# Designing a minibinder for an Lrp/AsnC family transcriptional regulator

An exposed strand offers backbone hydrogen bonds that almost any amino acid can make, so a binder's chemical problem is to find side chains that suit the surroundings. On this bacterial Lrp/AsnC family transcriptional regulator, such a strand lies beside a loop and a helix that mixes hydrophobic and charged residues.

Target sequence: MPTSLDDIDRAILQALQIDGRITNAELARRVNLSPPAVHARMRRLTELGVINRYTALLDRELLGFEMLCLISIRMERHQREDIERLRLAVLDMPEVLECLHLTGEFDYQLKVAVRNRKELERFVVDHLSTIQGVAHIRTSLVYSEIKTTTNLPL

Starting minibinder, 91 residues: DDDDYRGLESVEAEKKDGEVHVRIIYDNPERGRLELEWYMNADDVKEFSITVPILDEDGDRRRVTFYFKVDPDEDDGDIEVELEFSDDDDR

At the start, the binder's third strand pairs with target residues A135 to L141. Each candidate carries mutations in the binder and is compared with the reference, the best design so far. All structures and binding effects described here are computed, and none is measured.

1. Does E37->I/N41->Y undermine what the reference already does well? Yes, predicted binding is far weaker. On the pairing strand, I37 keeps the backbone hydrogen bonds but loses glutamate's hydrogen bond to target H136 and salt bridge to target R138. Y41 rests against target Y143, as asparagine does, while binder M40 and I50 lose contacts. The missing polar bonds are a plausible cause, although the two mutations cannot be separated.

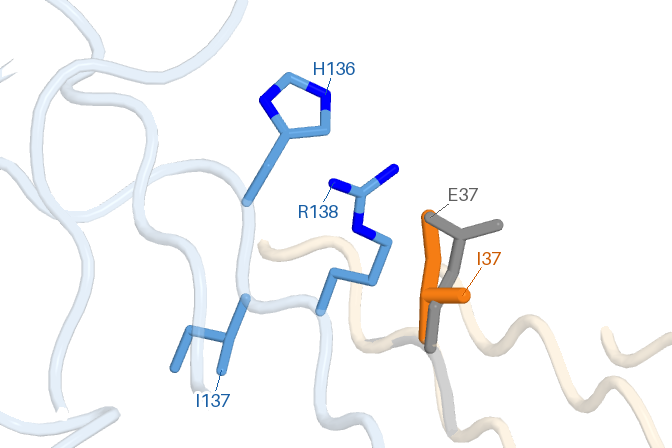
E37->I beside target H136, I137 and R138, with the old side chain gray, the new one orange and target residues blue. These views use one predicted model apiece and draw its polar contacts as dashes; only those that persist from model to model count as bonds in the text.

2. What consequence does W38->R/Y39->F have for binding? It is predicted to weaken. Binder W38 covers target L120, V124 and T139, whereas arginine keeps only T139 and forms a salt bridge with target E121. F39 gives up tyrosine's contact with target S140. The new charge pair probably fails to repay the loss of a broad ring over hydrophobic side chains.

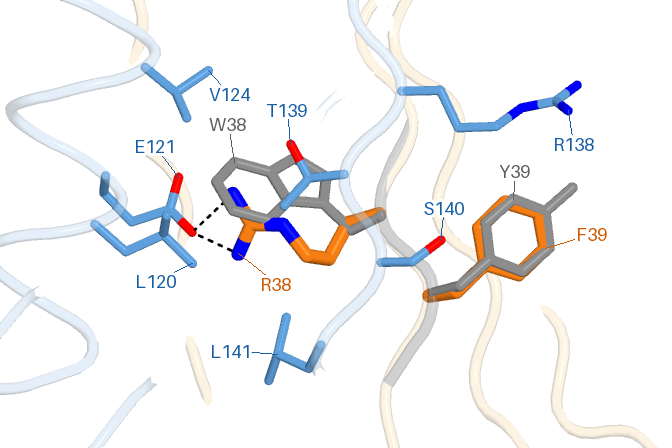
W38->R and Y39->F with target L120, E121, V124 and R138 to L141.

3. Is a colleague right to expect poorer binding from E35->I/Y39->F/D76->N? No, predicted binding is comparable, and the reference stays. I35 preserves the backbone pairing and the contact with target H136, and F39 still lies against target R138, though no longer S140. Binder position 76, in a loop, has no lasting contact either way. Neither the charge at 35 nor the hydroxyl at 39 appears essential.

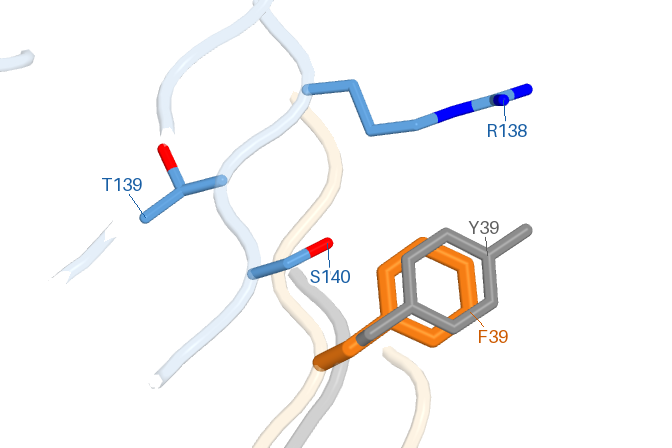
Y39->F beside target R138, T139 and S140.

4. What does E35->K/L36->N/N41->G do to the modelled strength of the complex? Nothing notable, so these mutations are left behind. K35 keeps the same contacts despite its reversed charge. N36 only grazes target I137, and G41 hardly reaches target Y143. Binder L34 now also meets I137, which may compensate for the leucine removed at 36.

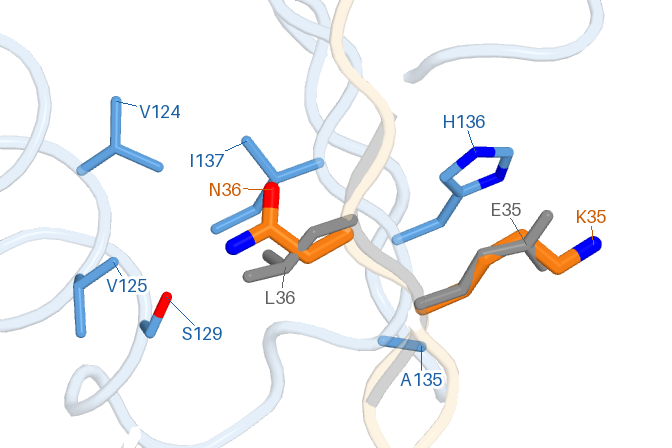
E35->K and L36->N among target V124, V125, S129 and A135 to I137.

5. Does L34->F/L36->E undercut the reference? Yes, binding is expected to be weaker. F34 adds target I137 to leucine's contacts, but E36 only skims target V124 and I137. Since neutral asparagine is tolerated at 36 in candidate 4, the cost may come from placing a charge beside hydrophobic residues, though the ring at 34 could also contribute.

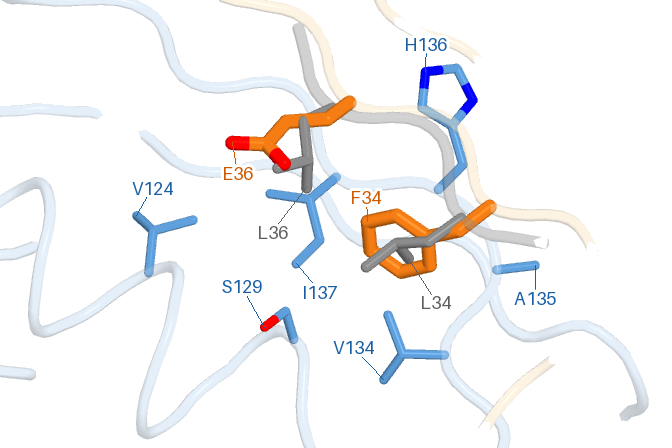
L34->F and L36->E with target V124, S129 and V134 to I137.

6. How does L36->I/N41->D/V52->D affect binding? It becomes much weaker in the prediction. No reliable arrangement of the complex emerges, so new contacts cannot explain the result. In the reference, binder V52 on the fourth strand lies just within reach of target V125. Aspartate might be unwelcome near that hydrophobic side chain, but any of these mutations could be responsible.

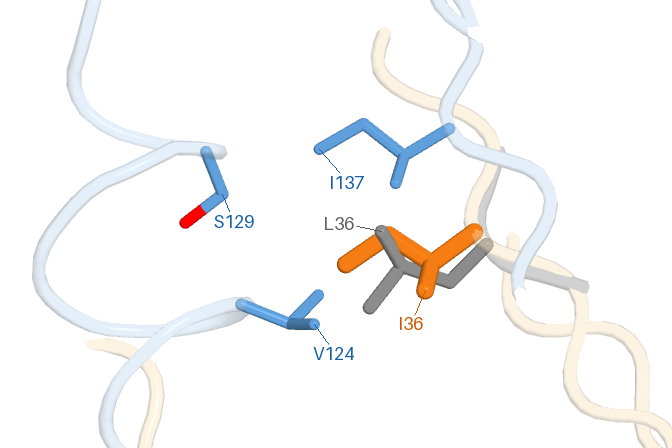
L36->I with target V124, S129 and I137.

7. Is it true that L34->Q/E35->A/E37->S binds more poorly in the model? No, it is about level with the reference, which is retained. Q34 trades some of leucine's packing for hydrogen bonds to the backbone of target S129 and V134, and A35 maintains the strand pairing. S37 loses the salt bridge to target R138 but still hydrogen-bonds to target H136. That salt bridge may be dispensable, unless the new bonds at 34 mask its loss.

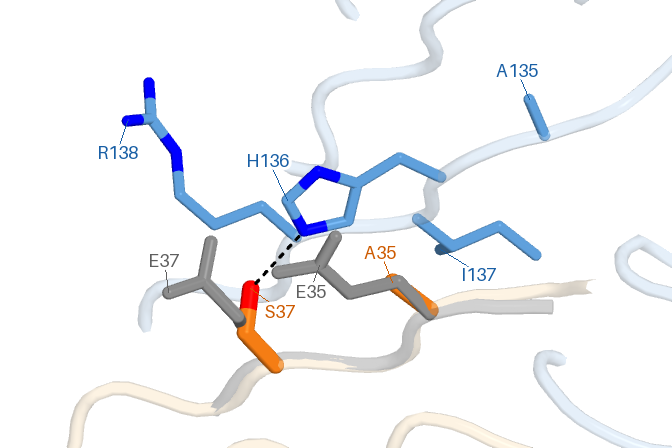
E35->A and E37->S along target A135 to R138.

8. What does R31->Q/E37->Y/N41->Q do to the computed strength of the complex? It weakens it. Q31 hydrogen-bonds to the target backbone at T130 and G133 instead of I131, while Q41 stays against target Y143. Y37 touches target R138 but loses both the salt bridge and the bond to target H136. This echoes candidate 1 and suggests that the bond from 37 to H136 matters, although both candidates also alter position 41.

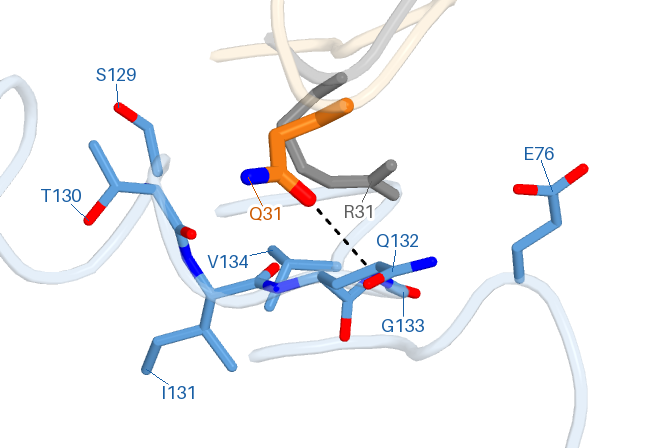
R31->Q near target E76 and S129 to V134.

9. Does L34->A/W38->E/V52->F undermine the reference's predicted hold on the target? Yes, severely, and the binder can no longer be placed with confidence. Alanine shortens the side chain beside target V134, glutamate replaces the ring covering target L120 and V124, and phenylalanine adds bulk near target V125. Losing tryptophan is a reasonable suspect, given candidate 2, but its effect is not isolated.

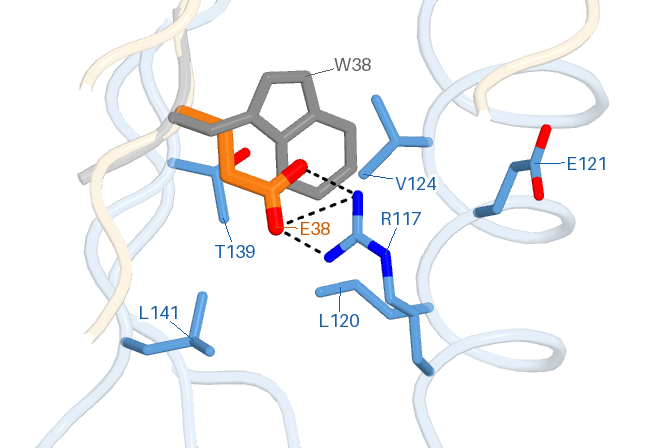
W38->E with target R117, L120, E121, V124, T139 and L141.

10. What consequence does L34->R/Y39->F have for binding? Predicted binding becomes stronger, and this candidate is the new reference. R34 hydrogen-bonds to the backbone of target S129, I131 and V134 and forms a salt bridge with target E76, while still lying against S129 and V134. F39 preserves the strand pairing. Because Y39->F brings no evident gain in candidate 3, arginine is the likelier cause: its long side chain ends in donors well suited to a loop's exposed carbonyls.

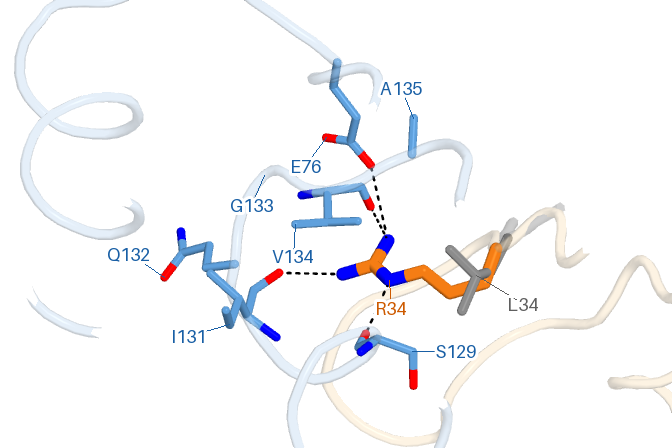
L34->R with target E76, S129 and I131 to A135.

11. Would a colleague be right that N28->H/W38->F/S86->H binds less well than this reference? Yes, according to the prediction. H28, on the second strand, makes fuller contact with target T130, and binder position 86 has no steady contact before or after. F38 meets target V124 and T139 just as tryptophan does. The contacts show no obvious loss, though the smaller ring may cover the patch less completely.

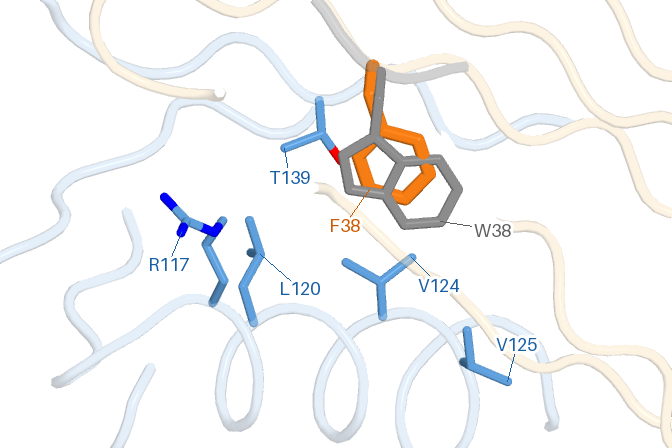
W38->F among target R117, L120, V124, V125 and T139.

12. What does E35->I/W38->F do to the strength of the complex? It is predicted to weaken it. Both positions keep their target partners, A135 to I137 for I35, and V124 and T139 for F38. Since E35->I is tolerated in candidate 3, suspicion falls on the smaller ring at 38. Touching the same residues need not mean filling the space equally well.

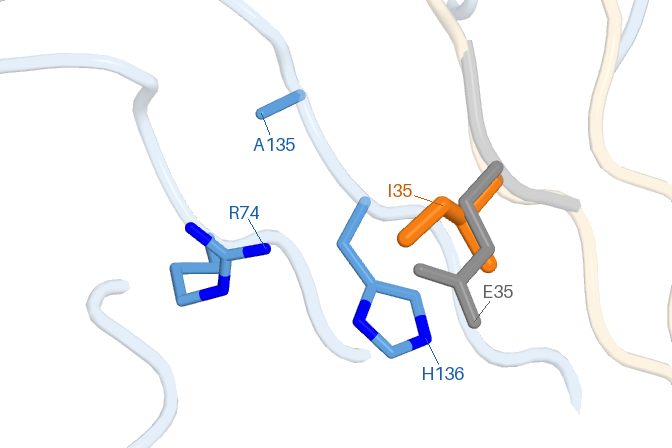
E35->I beside target R74, A135 and H136.

13. Does D27->L/E35->I/W38->F erode what the reference achieves? Yes, modelled binding is weaker. Binder position 27 makes no lasting target contact as either residue, and I35 and F38 keep their partners. Elsewhere, binder I50 gains contact with target V125, while binder R34 loses its salt bridge to target E76. W38->F is the common thread with the previous two candidates, which strengthens the case for tryptophan.

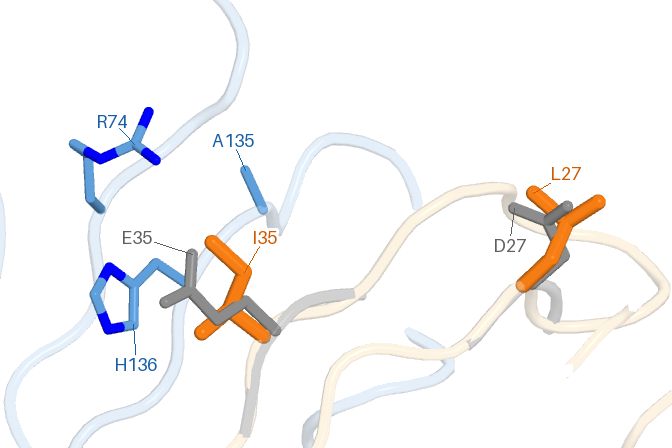
D27->L and E35->I, shown with target R74, A135 and H136.

14. What follows for binding from R31->F/I50->V/R63->W? It is predicted to strengthen, and all three mutations pass into the reference. F31 rests on target T130 without arginine's backbone hydrogen bond, V50 settles against target E121, and W63 gives up a salt bridge to target D126. Elsewhere, binder N41 gains a backbone hydrogen bond with target Y143, and binder D44 gains a backbone hydrogen bond and a salt bridge with target R117. The benefit may lie in a slightly different seating of the binder, but no single mutation can take the credit.

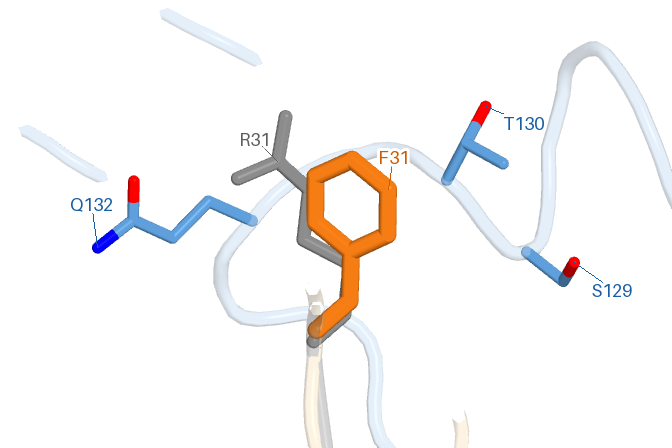
R31->F beside target S129, T130 and Q132.

15. Is it fair to suspect that E47->Q/T51->F/R91->K binds more poorly? Yes, predicted binding falls sharply. In the binder's helix, Q47 nearly loses touch with target R117, while F51 keeps its backbone bond to target E121. The binder's terminal R91 forms salt bridges with target E121 and D126 and lies against target R122 despite their like charges, but K91 holds none of these contacts. The salt bridge from binder D44 to R117 also disappears. Lysine may be unable to reproduce arginine's broad, branched tip, though the other mutations could share the blame.

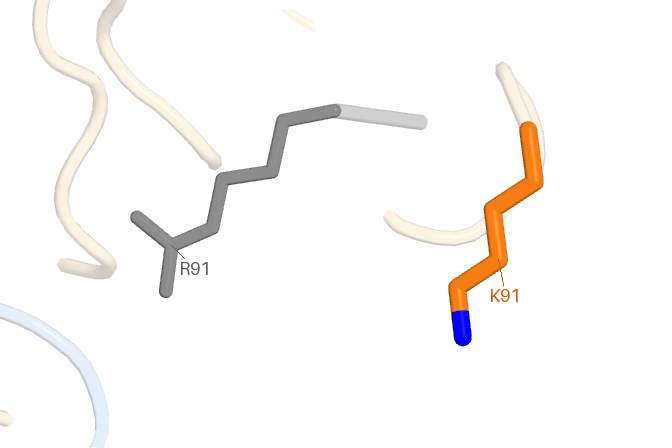
R91->K, with the old binder laid onto the new pose and no target residue near enough to draw.

16. What does F31->D/R91->E do to the expected strength of the complex? It greatly weakens it, leaving no trustworthy pose to inspect. Judging from the reference, D31 removes the ring lying on target T130, and E91 would bring a negative charge toward target E121 and D126. Repulsion there is plausible but unproven.

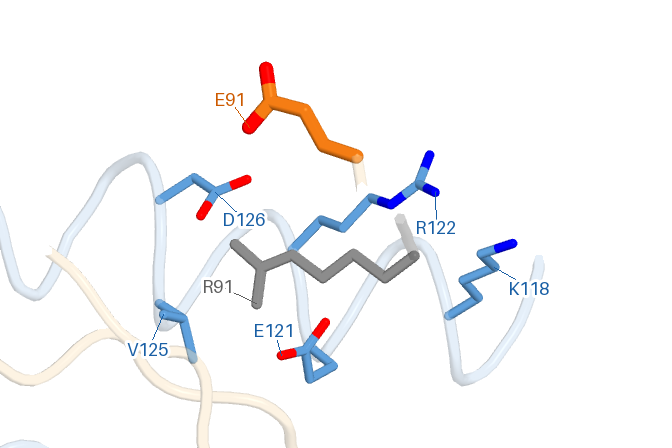
R91->E, laid onto the earlier design's pose, with target K118, E121, R122, V125 and D126.

17. Does D44->N/E47->Y/V52->T undermine the reference? Yes, computed binding is far weaker, and the binder's placement becomes uncertain. In the reference, binder D44 and E47 both meet target R117, and binder V52 sits against target V125. The mutations remove two negative charges near an arginine and add a hydroxyl to a hydrophobic contact, either of which could account for the decline.

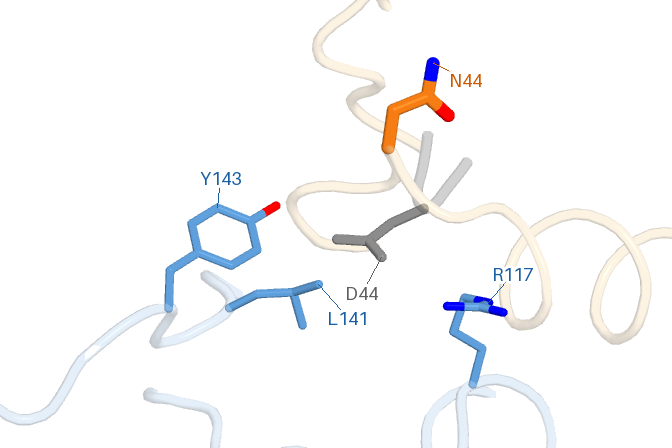
D44->N, laid onto the earlier design's pose, with target R117, L141 and Y143.

The best design overall is candidate 14, which carries R31->F/L34->R/Y39->F/I50->V/R63->W and is predicted to bind far better than the start, with a confidently modelled interface.

Final sequence: DDDDYRGLESVEAEKKDGEVHVRIIYDNPEFGRRELEWFMNADDVKEFSVTVPILDEDGDRRWVTFYFKVDPDEDDGDIEVELEFSDDDDR

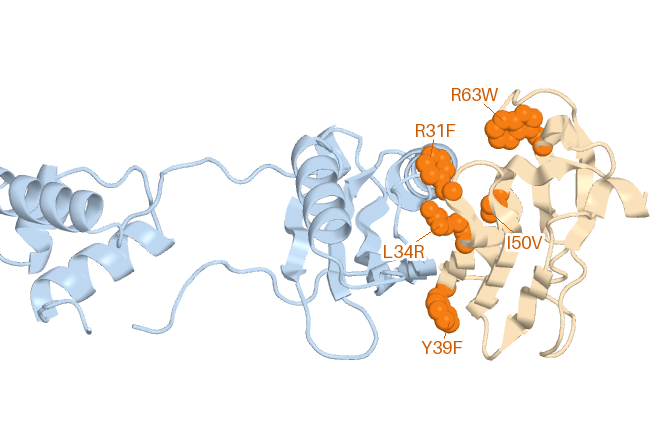
The whole final complex, with the target pale blue, the binder pale orange and side chains that differ from the start as orange spheres.

The predictions favor a binder that pairs with the target strand through the backbone of positions 35, 37 and 39. The side chain at 35 can vary widely, and 39 accepts tyrosine or phenylalanine, while 37 appears to want a group that hydrogen-bonds to target H136. Tryptophan is preferred at 38, over target V124 and T139, and arginine at 34, where it can donate hydrogen bonds to the target loop.

Along the target helix, the favored arrangement has acidic residues at binder positions 44 and 47 near target R117, valine at 52 against target V125, and arginine at 91 reaching target E121 and D126. These preferences are inferred from mutations made in groups. With the same caution, the predictions argue against shrinking or charging position 38, putting isoleucine or tyrosine at 37, neutralizing 44 and 47, or introducing negative charge at 36, 52 or 91.